# Nanobody design review: UPF0102 protein A3K52_02225

Target, UPF0102 protein A3K52_02225 from Candidatus Roizmanbacteria: MMPSSTQVGKLGEKIATDFLTTKGFMIKERNFRTKSGEIDIIAQKDRTIFFIEVKTRVGIKKGKPYESVTPRKLSHLKHTSELYVLQNNLKTYKLSLNVISIILSKDQKVQKLDYFDDVML

Starting nanobody: QVQLVESGGGSVQAGGSLRLSCAASGSSFSDANFGWYRQAPGKQRELVAAINNSDSALYADFVKGRFTISRDNAKNTVYLQMNSLKPEDTAVYYCKARPIRISNYSGRDDYWGQGTQVTVSS

In silico complex, binder last:
Amino acid sequence: MMPSSTQVGKLGEKIATDFLTTKGFMIKERNFRTKSGEIDIIAQKDRTIFFIEVKTRVGIKKGKPYESVTPRKLSHLKHTSELYVLQNNLKTYKLSLNVISIILSKDQKVQKLDYFDDVML
Amino acid sequence: QVQLVESGGGSVQAGGSLRLSCAASGSSFSDANFGWYRQAPGKQRELVAAINNSDSALYADFVKGRFTISRDNAKNTVYLQMNSLKPEDTAVYYCKARPIRISNYSGRDDYWGQGTQVTVSS
Repeated sequence: MMPSSTQVGKLGEKIATDFLTTKGFMIKERNFRTKSGEIDIIAQKDRTIFFIEVKTRVGIKKGKPYESVTPRKLSHLKHTSELYVLQNNLKTYKLSLNVISIILSKDQKVQKLDYFDDVML
Repeated sequence: QVQLVESGGGSVQAGGSLRLSCAASGSSFSDANFGWYRQAPGKQRELVAAINNSDSALYADFVKGRFTISRDNAKNTVYLQMNSLKPEDTAVYYCKARPIRISNYSGRDDYWGQGTQVTVSS
């Protein structure tokens, strides 16, 4: 039985949250939504706010692993992150846009987790 | 401290190929994530490709399939193979290194090269 894309996405976000917590990040927000966009995970470490897009897939592509992201999605994340900063008075913090890529087996176990830090700018 | 030197840029006709190189000096090459970015006149700098320390790659959607990022830890060099080049690929291409800092984000730890020009004629 194959899980829905929504169920896969939610599991991926939980896995990413646990990963970040294990690495000492403080999770500030999940699924931050505005009319202009959504950010999957917002986390902090030291004086940096990390805005994270989580991409989750089932199965492994042939050849070397890779992931893709649209420039519009990254621009959207940047705009939404700036709104979050204004709403929370975080102008003195460094901002970092990040991607976490998770590959799950068909039985929903993590086969690979890749973190791509600071992919904008 | 990491120093980055890009090379391999130049002028090419549409449909042609170029291979960019980013030679890194410093003790943290294998422990860094690398990326290629580009900036066309009047536009924002944008991600082209990134590679982590496990050789997994992330591409901007519009360049996937035409460009390949790779790294050679023995030579401390990151490459961008660019095939099927289009005039809209014309830009200055920059290499960026970030030491792996999931646990530490204090201070300035981004390293940029000075860029190499790529010009694609129609």

The site centers on the target's C-terminal stretch, D114 to L121, flanked by the P65 to P71 segment on one side and K23, F50 and K94 on the other. The nanobody meets it with its CDRs and framework, numbered here sequentially rather than by an antibody scheme.

All structures and outcomes below are model predictions, not experimental results. Each variant makes its swaps in the parent sequence, the best nanobody so far, and is compared with it.

## 1. L58R and Y105L

L58R with Y105L reduces predicted binding, and the variant cannot be placed reliably. In the parent, CDR2's L58 nestles among target E67, S68, V69, V99, F116 and V119, while CDR3's Y105 rests against target F50. Burying arginine among so many nonpolar groups may be costly, though either swap could be responsible. Neither is kept.

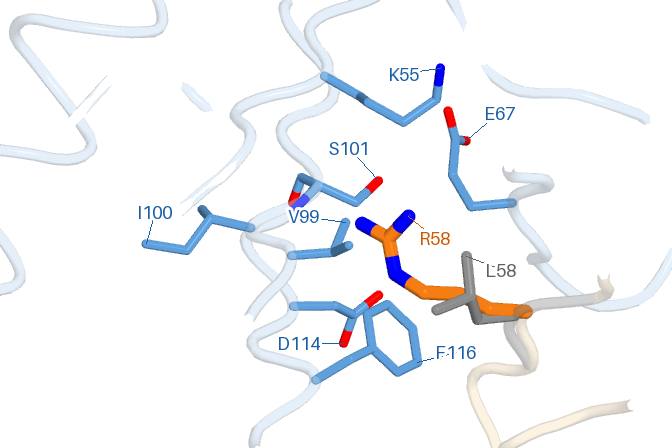
L58R laid onto the parent's pose, old side chain gray and new orange, with target residues including V99 and F116 in blue. Here and below, any dashes link polar atoms that lie close in one sampled model; the text follows the consensus of the predictions, so the two can differ.

## 2. A57K and Y105V

A57K plus Y105V is a predicted loss, with no dependable pose. CDR2's A57 makes backbone hydrogen bonds with target P65 and E67. A long lysine might disturb that pairing, or valine might serve target F50 poorly. The parent stands.

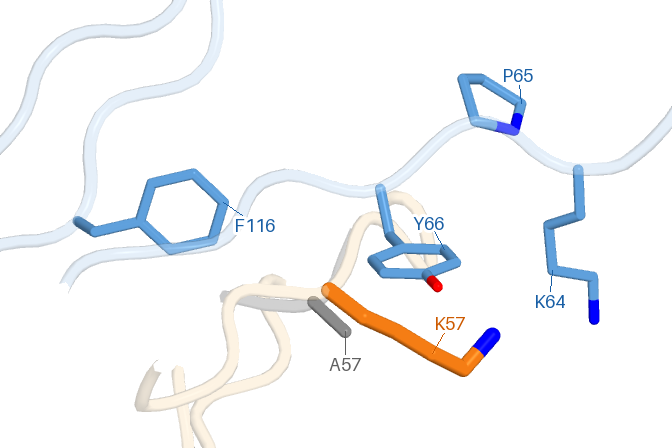
A57K with target K64, P65, Y66 and F116.

## 3. N33Q and I102F

N33Q and I102F together give a large predicted gain. In CDR1, N33 hydrogen-bonds to target D117; the longer glutamine bonds to that residue's backbone and also lies against target F116. In CDR3, I102 meets only target K23, whereas phenylalanine reaches F19, K23, F25 and Y115 and adds a hydrogen bond from its backbone to target K45.

Filling this aromatic patch is a plausible source of the gain, although the swaps share the credit. Both are carried forward.

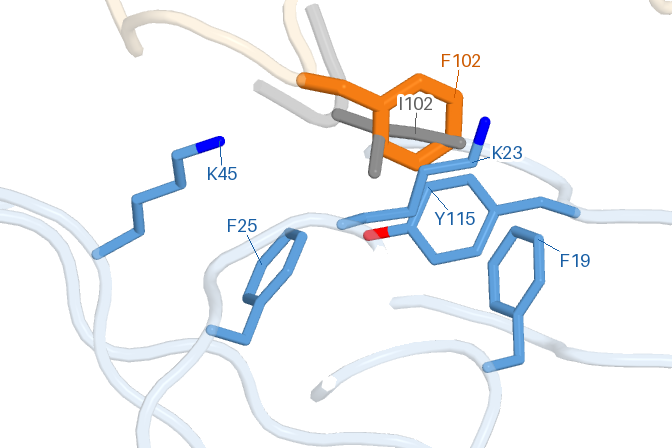
I102F with target F19, K23, F25, K45 and Y115.

## 4. S56D and G107E

The S56D, G107E variant underperforms in silico. CDR2's S56 hydrogen-bonds to target K112 and D114. Aspartate forms a salt bridge with K112 but puts negative charge beside D114, and binder N52 loses its bond to D114. Repulsion may outweigh the bridge. CDR3's E107 finds no lasting contact, and both swaps are dropped.

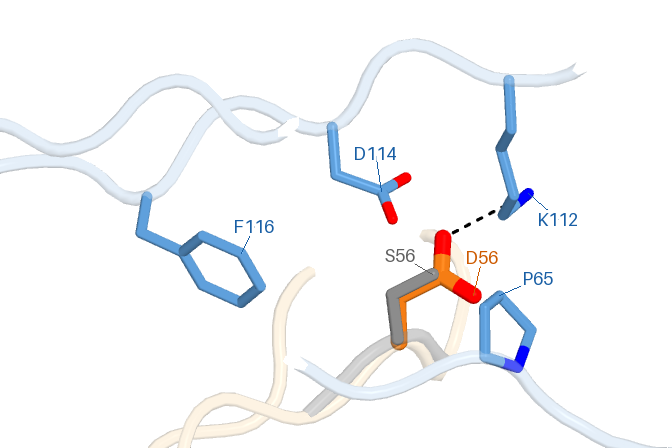
S56D with target P65, K112, D114 and F116.

## 5. Y59K and Y105F

With Y59K and Y105F, predicted binding is essentially unchanged. CDR2's K59 preserves the contact with target Y66 and the backbone bonds to E67 and V69, which need no particular side chain. Binder F105 stays against target F50, trading T48 for F25 and K45. The parent is retained.

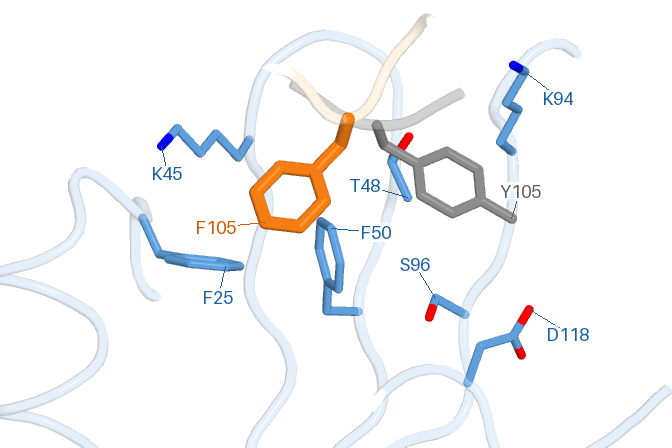
Y105F with target residues including F25, K45, T48 and F50.

## 6. S56I and N104P

S56I with N104P is computed to be strongly unfavorable, and no trustworthy pose emerges. Isoleucine cannot make serine's side-chain bonds to target K112 and D114, and adds bulk there. Proline could distort CDR3 where N104 only grazes target D46. Both are discarded.

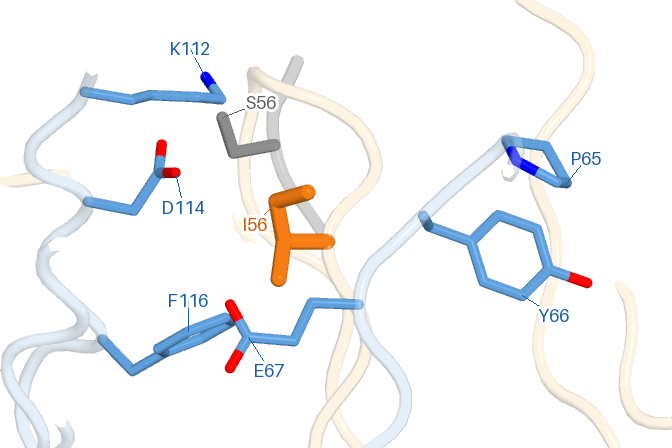
S56I with target residues including K112, D114 and F116.

## 7. R101Y and S103M

R101Y and S103M, both in CDR3, leave predicted binding about level. Tyrosine reaches target F50 and D117 where arginine has no persistent partner, while methionine gives up serine's faint contact with target K45 and D46. The added contact brings no net benefit, so the parent stays.

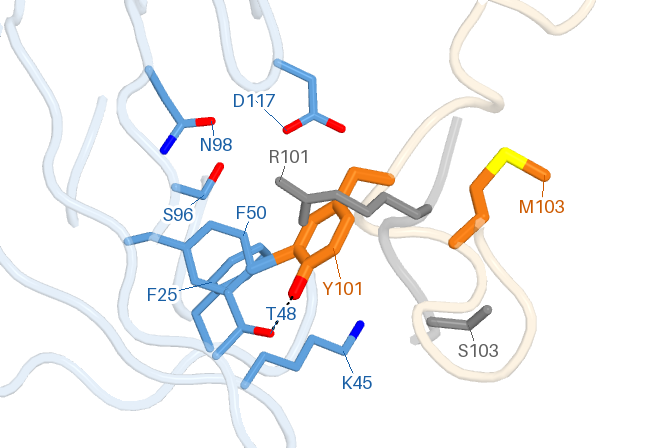
R101Y and S103M with target residues including K45, F50 and D117.

## 8. S56G and R101D

S56G plus R101D improves predicted binding. Glycine surrenders serine's hydrogen bonds and merely brushes target K112, D114 and F116, and binder position 101 has no stable contact before or after. The contacts do not explain the gain, though glycine might relieve crowding or backbone strain in CDR2. This becomes the parent sequence.

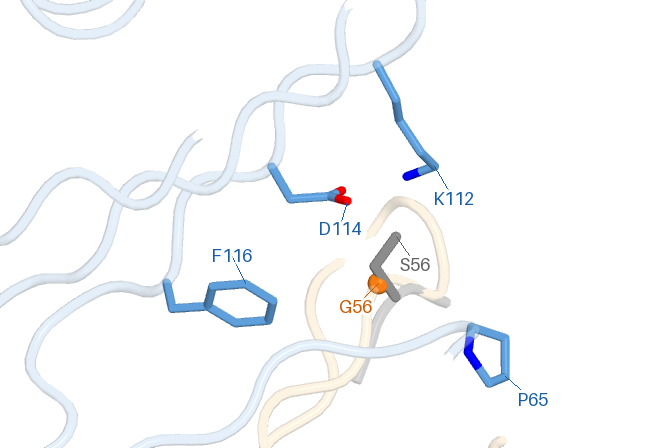
S56G with target P65, K112, D114 and F116.

## 9. A32L and Y105A

The variant with A32L and Y105A outperforms its parent in silico. CDR1 position 32 engages the target with neither side chain. Binder A105 still touches target F50 and exchanges T48 for K45, so a ring seems dispensable here. That hints that the losses in variants 1 and 2 owe more to their CDR2 swaps. The source of this gain is unclear, but both swaps are carried forward.

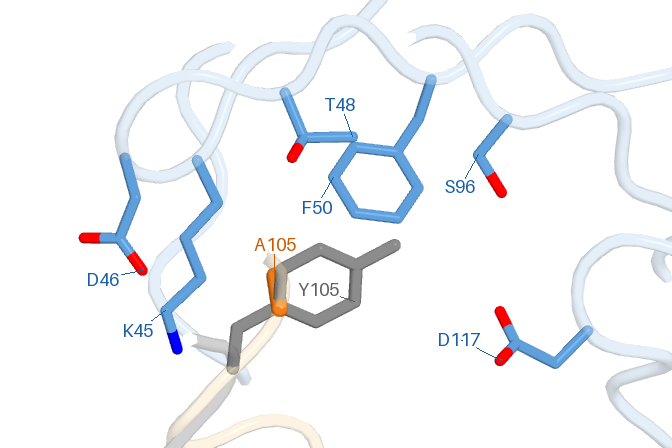
Y105A with target residues including K45, T48 and F50.

## 10. L58W and I100V

L58W with I100V brings a large predicted loss. Tryptophan picks up target K55 and Y66 but loses V69. Binder A57 and Y37 lose their bonds to the backbone of target E67 and V119, and binder F62 leaves target P71, suggesting that the oversized ring pries the interface apart. CDR3's V100 forfeits only a light touch on target Y115 and D117. Neither swap is kept.

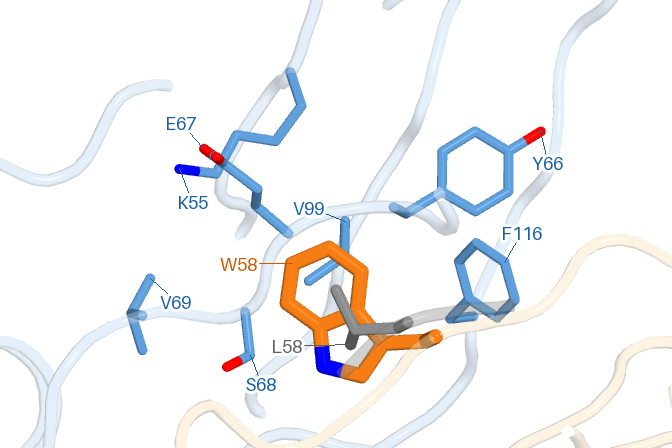
L58W with target residues including K55, Y66, V69 and F116.

## 11. S54F and Y59K

The S54F, Y59K variant is predicted to bind more weakly. CDR2's F54, like serine, only skims target K112 and D114, and binder K59 keeps tyrosine's contacts. Farther off, binder A105 loses target K45 and F50. Since Y59K appears harmless in variant 5, suspicion falls on phenylalanine, though the local contacts offer no explanation. The parent stands.

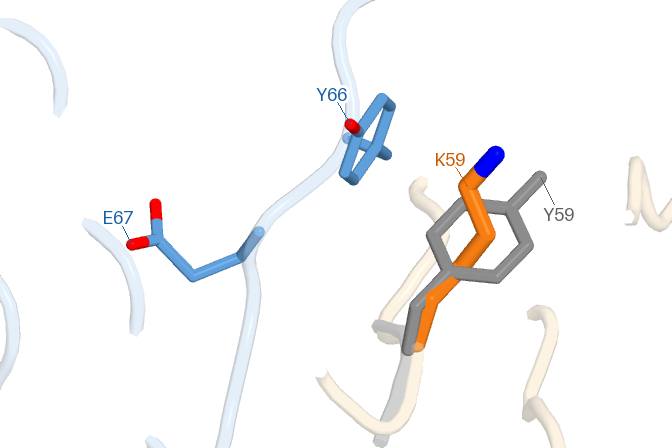
Y59K with target Y66 and E67.

## 12. S54E and S103R

S54E and S103R make no appreciable difference to predicted binding. Glutamate brings a like charge near target D114, and arginine, like serine, only grazes target K45. These peripheral positions appear to tolerate charge, but the swaps are not adopted.

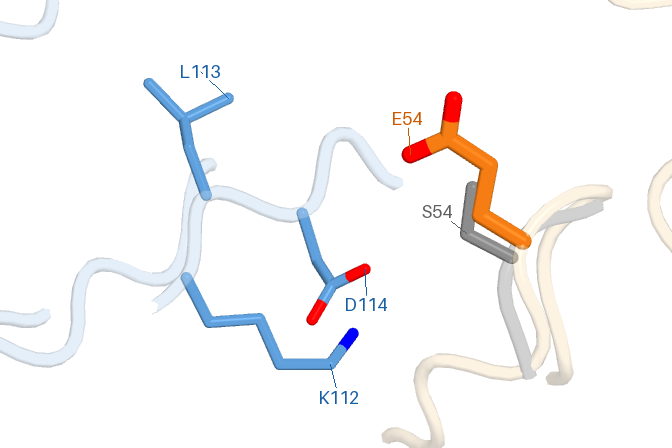
S54E with target K112, L113 and D114.

## 13. Q33Y and S54W

Predicted binding is sharply reduced by Q33Y with S54W. Tyrosine still touches target D117, but loses F116 and moves the hydrogen bond from D117's backbone to Y115's. Tryptophan finds no steady partner. Binder D55 gains a salt bridge with target K112, yet binder Y37, N52 and R98 each lose a contact along the target's C-terminal stretch. The rings may push the binder out of position, and both are dropped.

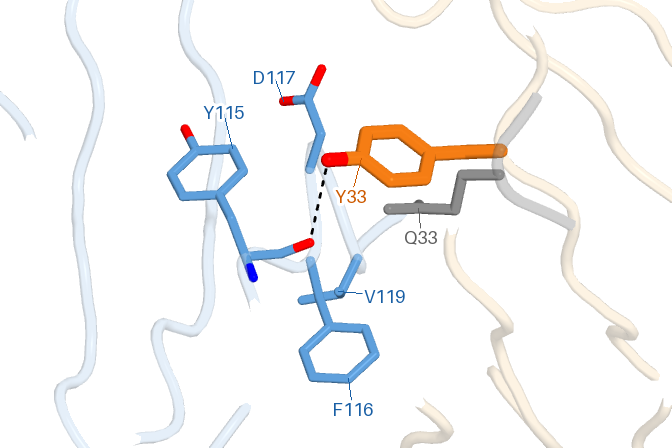
Q33Y with target Y115, F116, D117 and V119.

## 14. Q33V and I100Y

Q33V plus I100Y is computed to be unfavorable. Valine, short and nonpolar, keeps none of glutamine's contacts with target F116 and D117. Binder Y100 settles against target Y115 and D117, but binder R98 no longer lies against D117. The new contact apparently fails to compensate, and the parent stays.

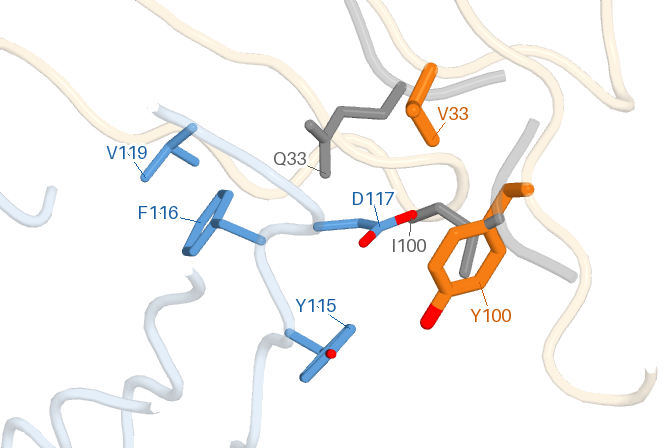
Q33V and I100Y with target Y115, F116, D117 and V119.

## 15. L58D and S106T

L58D with S106T underperforms badly in silico. Aspartate forms a salt bridge with target K55, but keeps only F116 of leucine's partners. The backbone bonds from binder A57 and Y59 to target E67 and V69 disappear, suggesting that leucine holds this pairing in place. CDR3's T106 also loses serine's bond to target T48, while its backbone still bonds to K94. Both swaps are discarded.

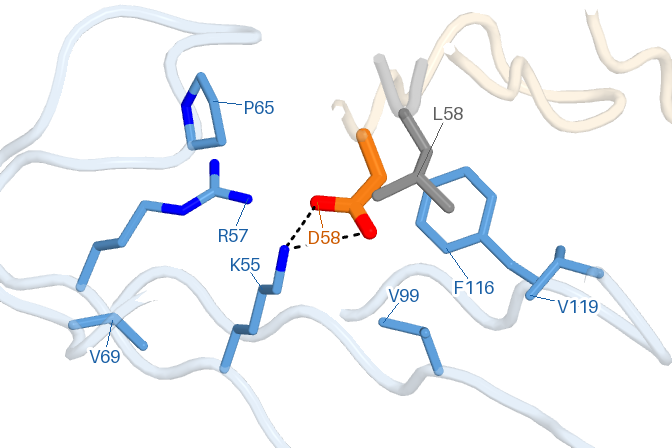
L58D with target residues including K55, V69, V99 and F116.

## 16. G56E and F102A

G56E and F102A cause a steep predicted loss, leaving the pose uncertain. Alanine is too small to span target F19, K23, F25 and Y115, and glutamate would add bulk and negative charge near target D114. Either could explain the result, and neither is kept.

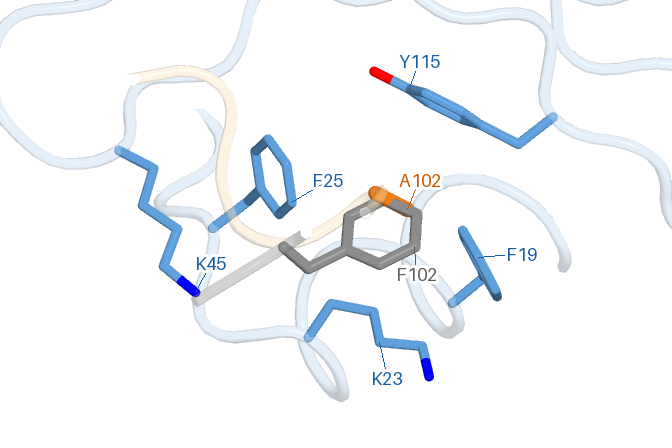
F102A laid onto the parent's pose, with target F19, K23, F25, K45 and Y115.

## 17. Q33V and S54N

The Q33V, S54N variant is predicted to bind far more weakly. Valine again loses target F116 and D117, asparagine remains at the fringe of target K112 and D114, and binder A105 slips off target K45. Q33V is the likely common factor with variant 14, though the contacts do not explain why this loss is larger. The parent is retained.

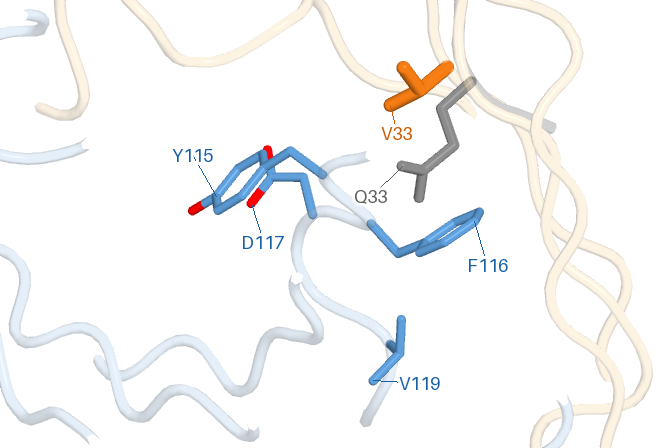
Q33V with target Y115, F116, D117 and V119.

## The best design and what the target wants

Variant 9 is the best overall, carrying A32L, N33Q, S56G, R101D, I102F and Y105A. It far outperforms the starting nanobody in silico, with moderate confidence in the modelled interface.

Final nanobody: QVQLVESGGGSVQAGGSLRLSCAASGSSFSDLQFGWYRQAPGKQRELVAAINNSDGALYADFVKGRFTISRDNAKNTVYLQMNSLKPEDTAVYYCKARPIDFSNASGRDDYWGQGTQVTVSS

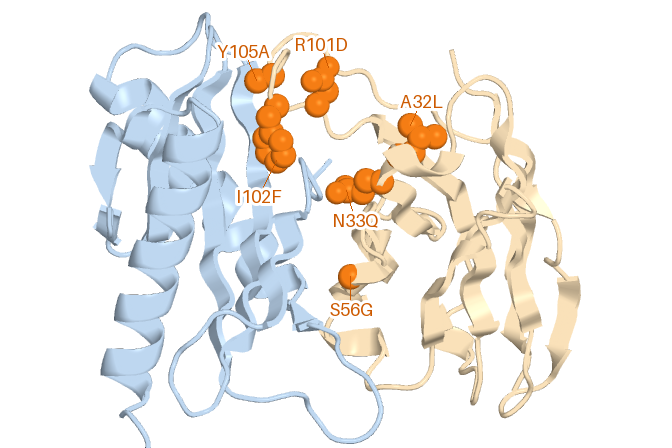
The whole final complex, target pale blue and binder pale orange, with side chains that differ from the start as orange spheres.

The predictions favor two hydrophobic anchors on the binder: leucine at 58, against target V69, V99, F116 and V119, and phenylalanine at 102, against target F19, F25 and Y115. They also favor glutamine at binder 33, which can reach the backbone of target D117, and glycine at 56. Alanine suffices at binder 105. Since every swap comes paired, these individual preferences are inferences.

Around these, the best model holds backbone bonds from binder 57, 59 and 61 to target E67 and V69, and salt bridges from binder R98 and R108 to target D117, with R98 also reaching D118. Framework Y37, R45 and W112 cover target L121.

The predictions argue against charge or a large ring at binder 58, valine or tyrosine at 33, acidic or bulky residues at 56, aromatics at 54, and shrinking 102. A new salt bridge appears to be a poor trade when it costs hydrophobic packing or backbone pairing.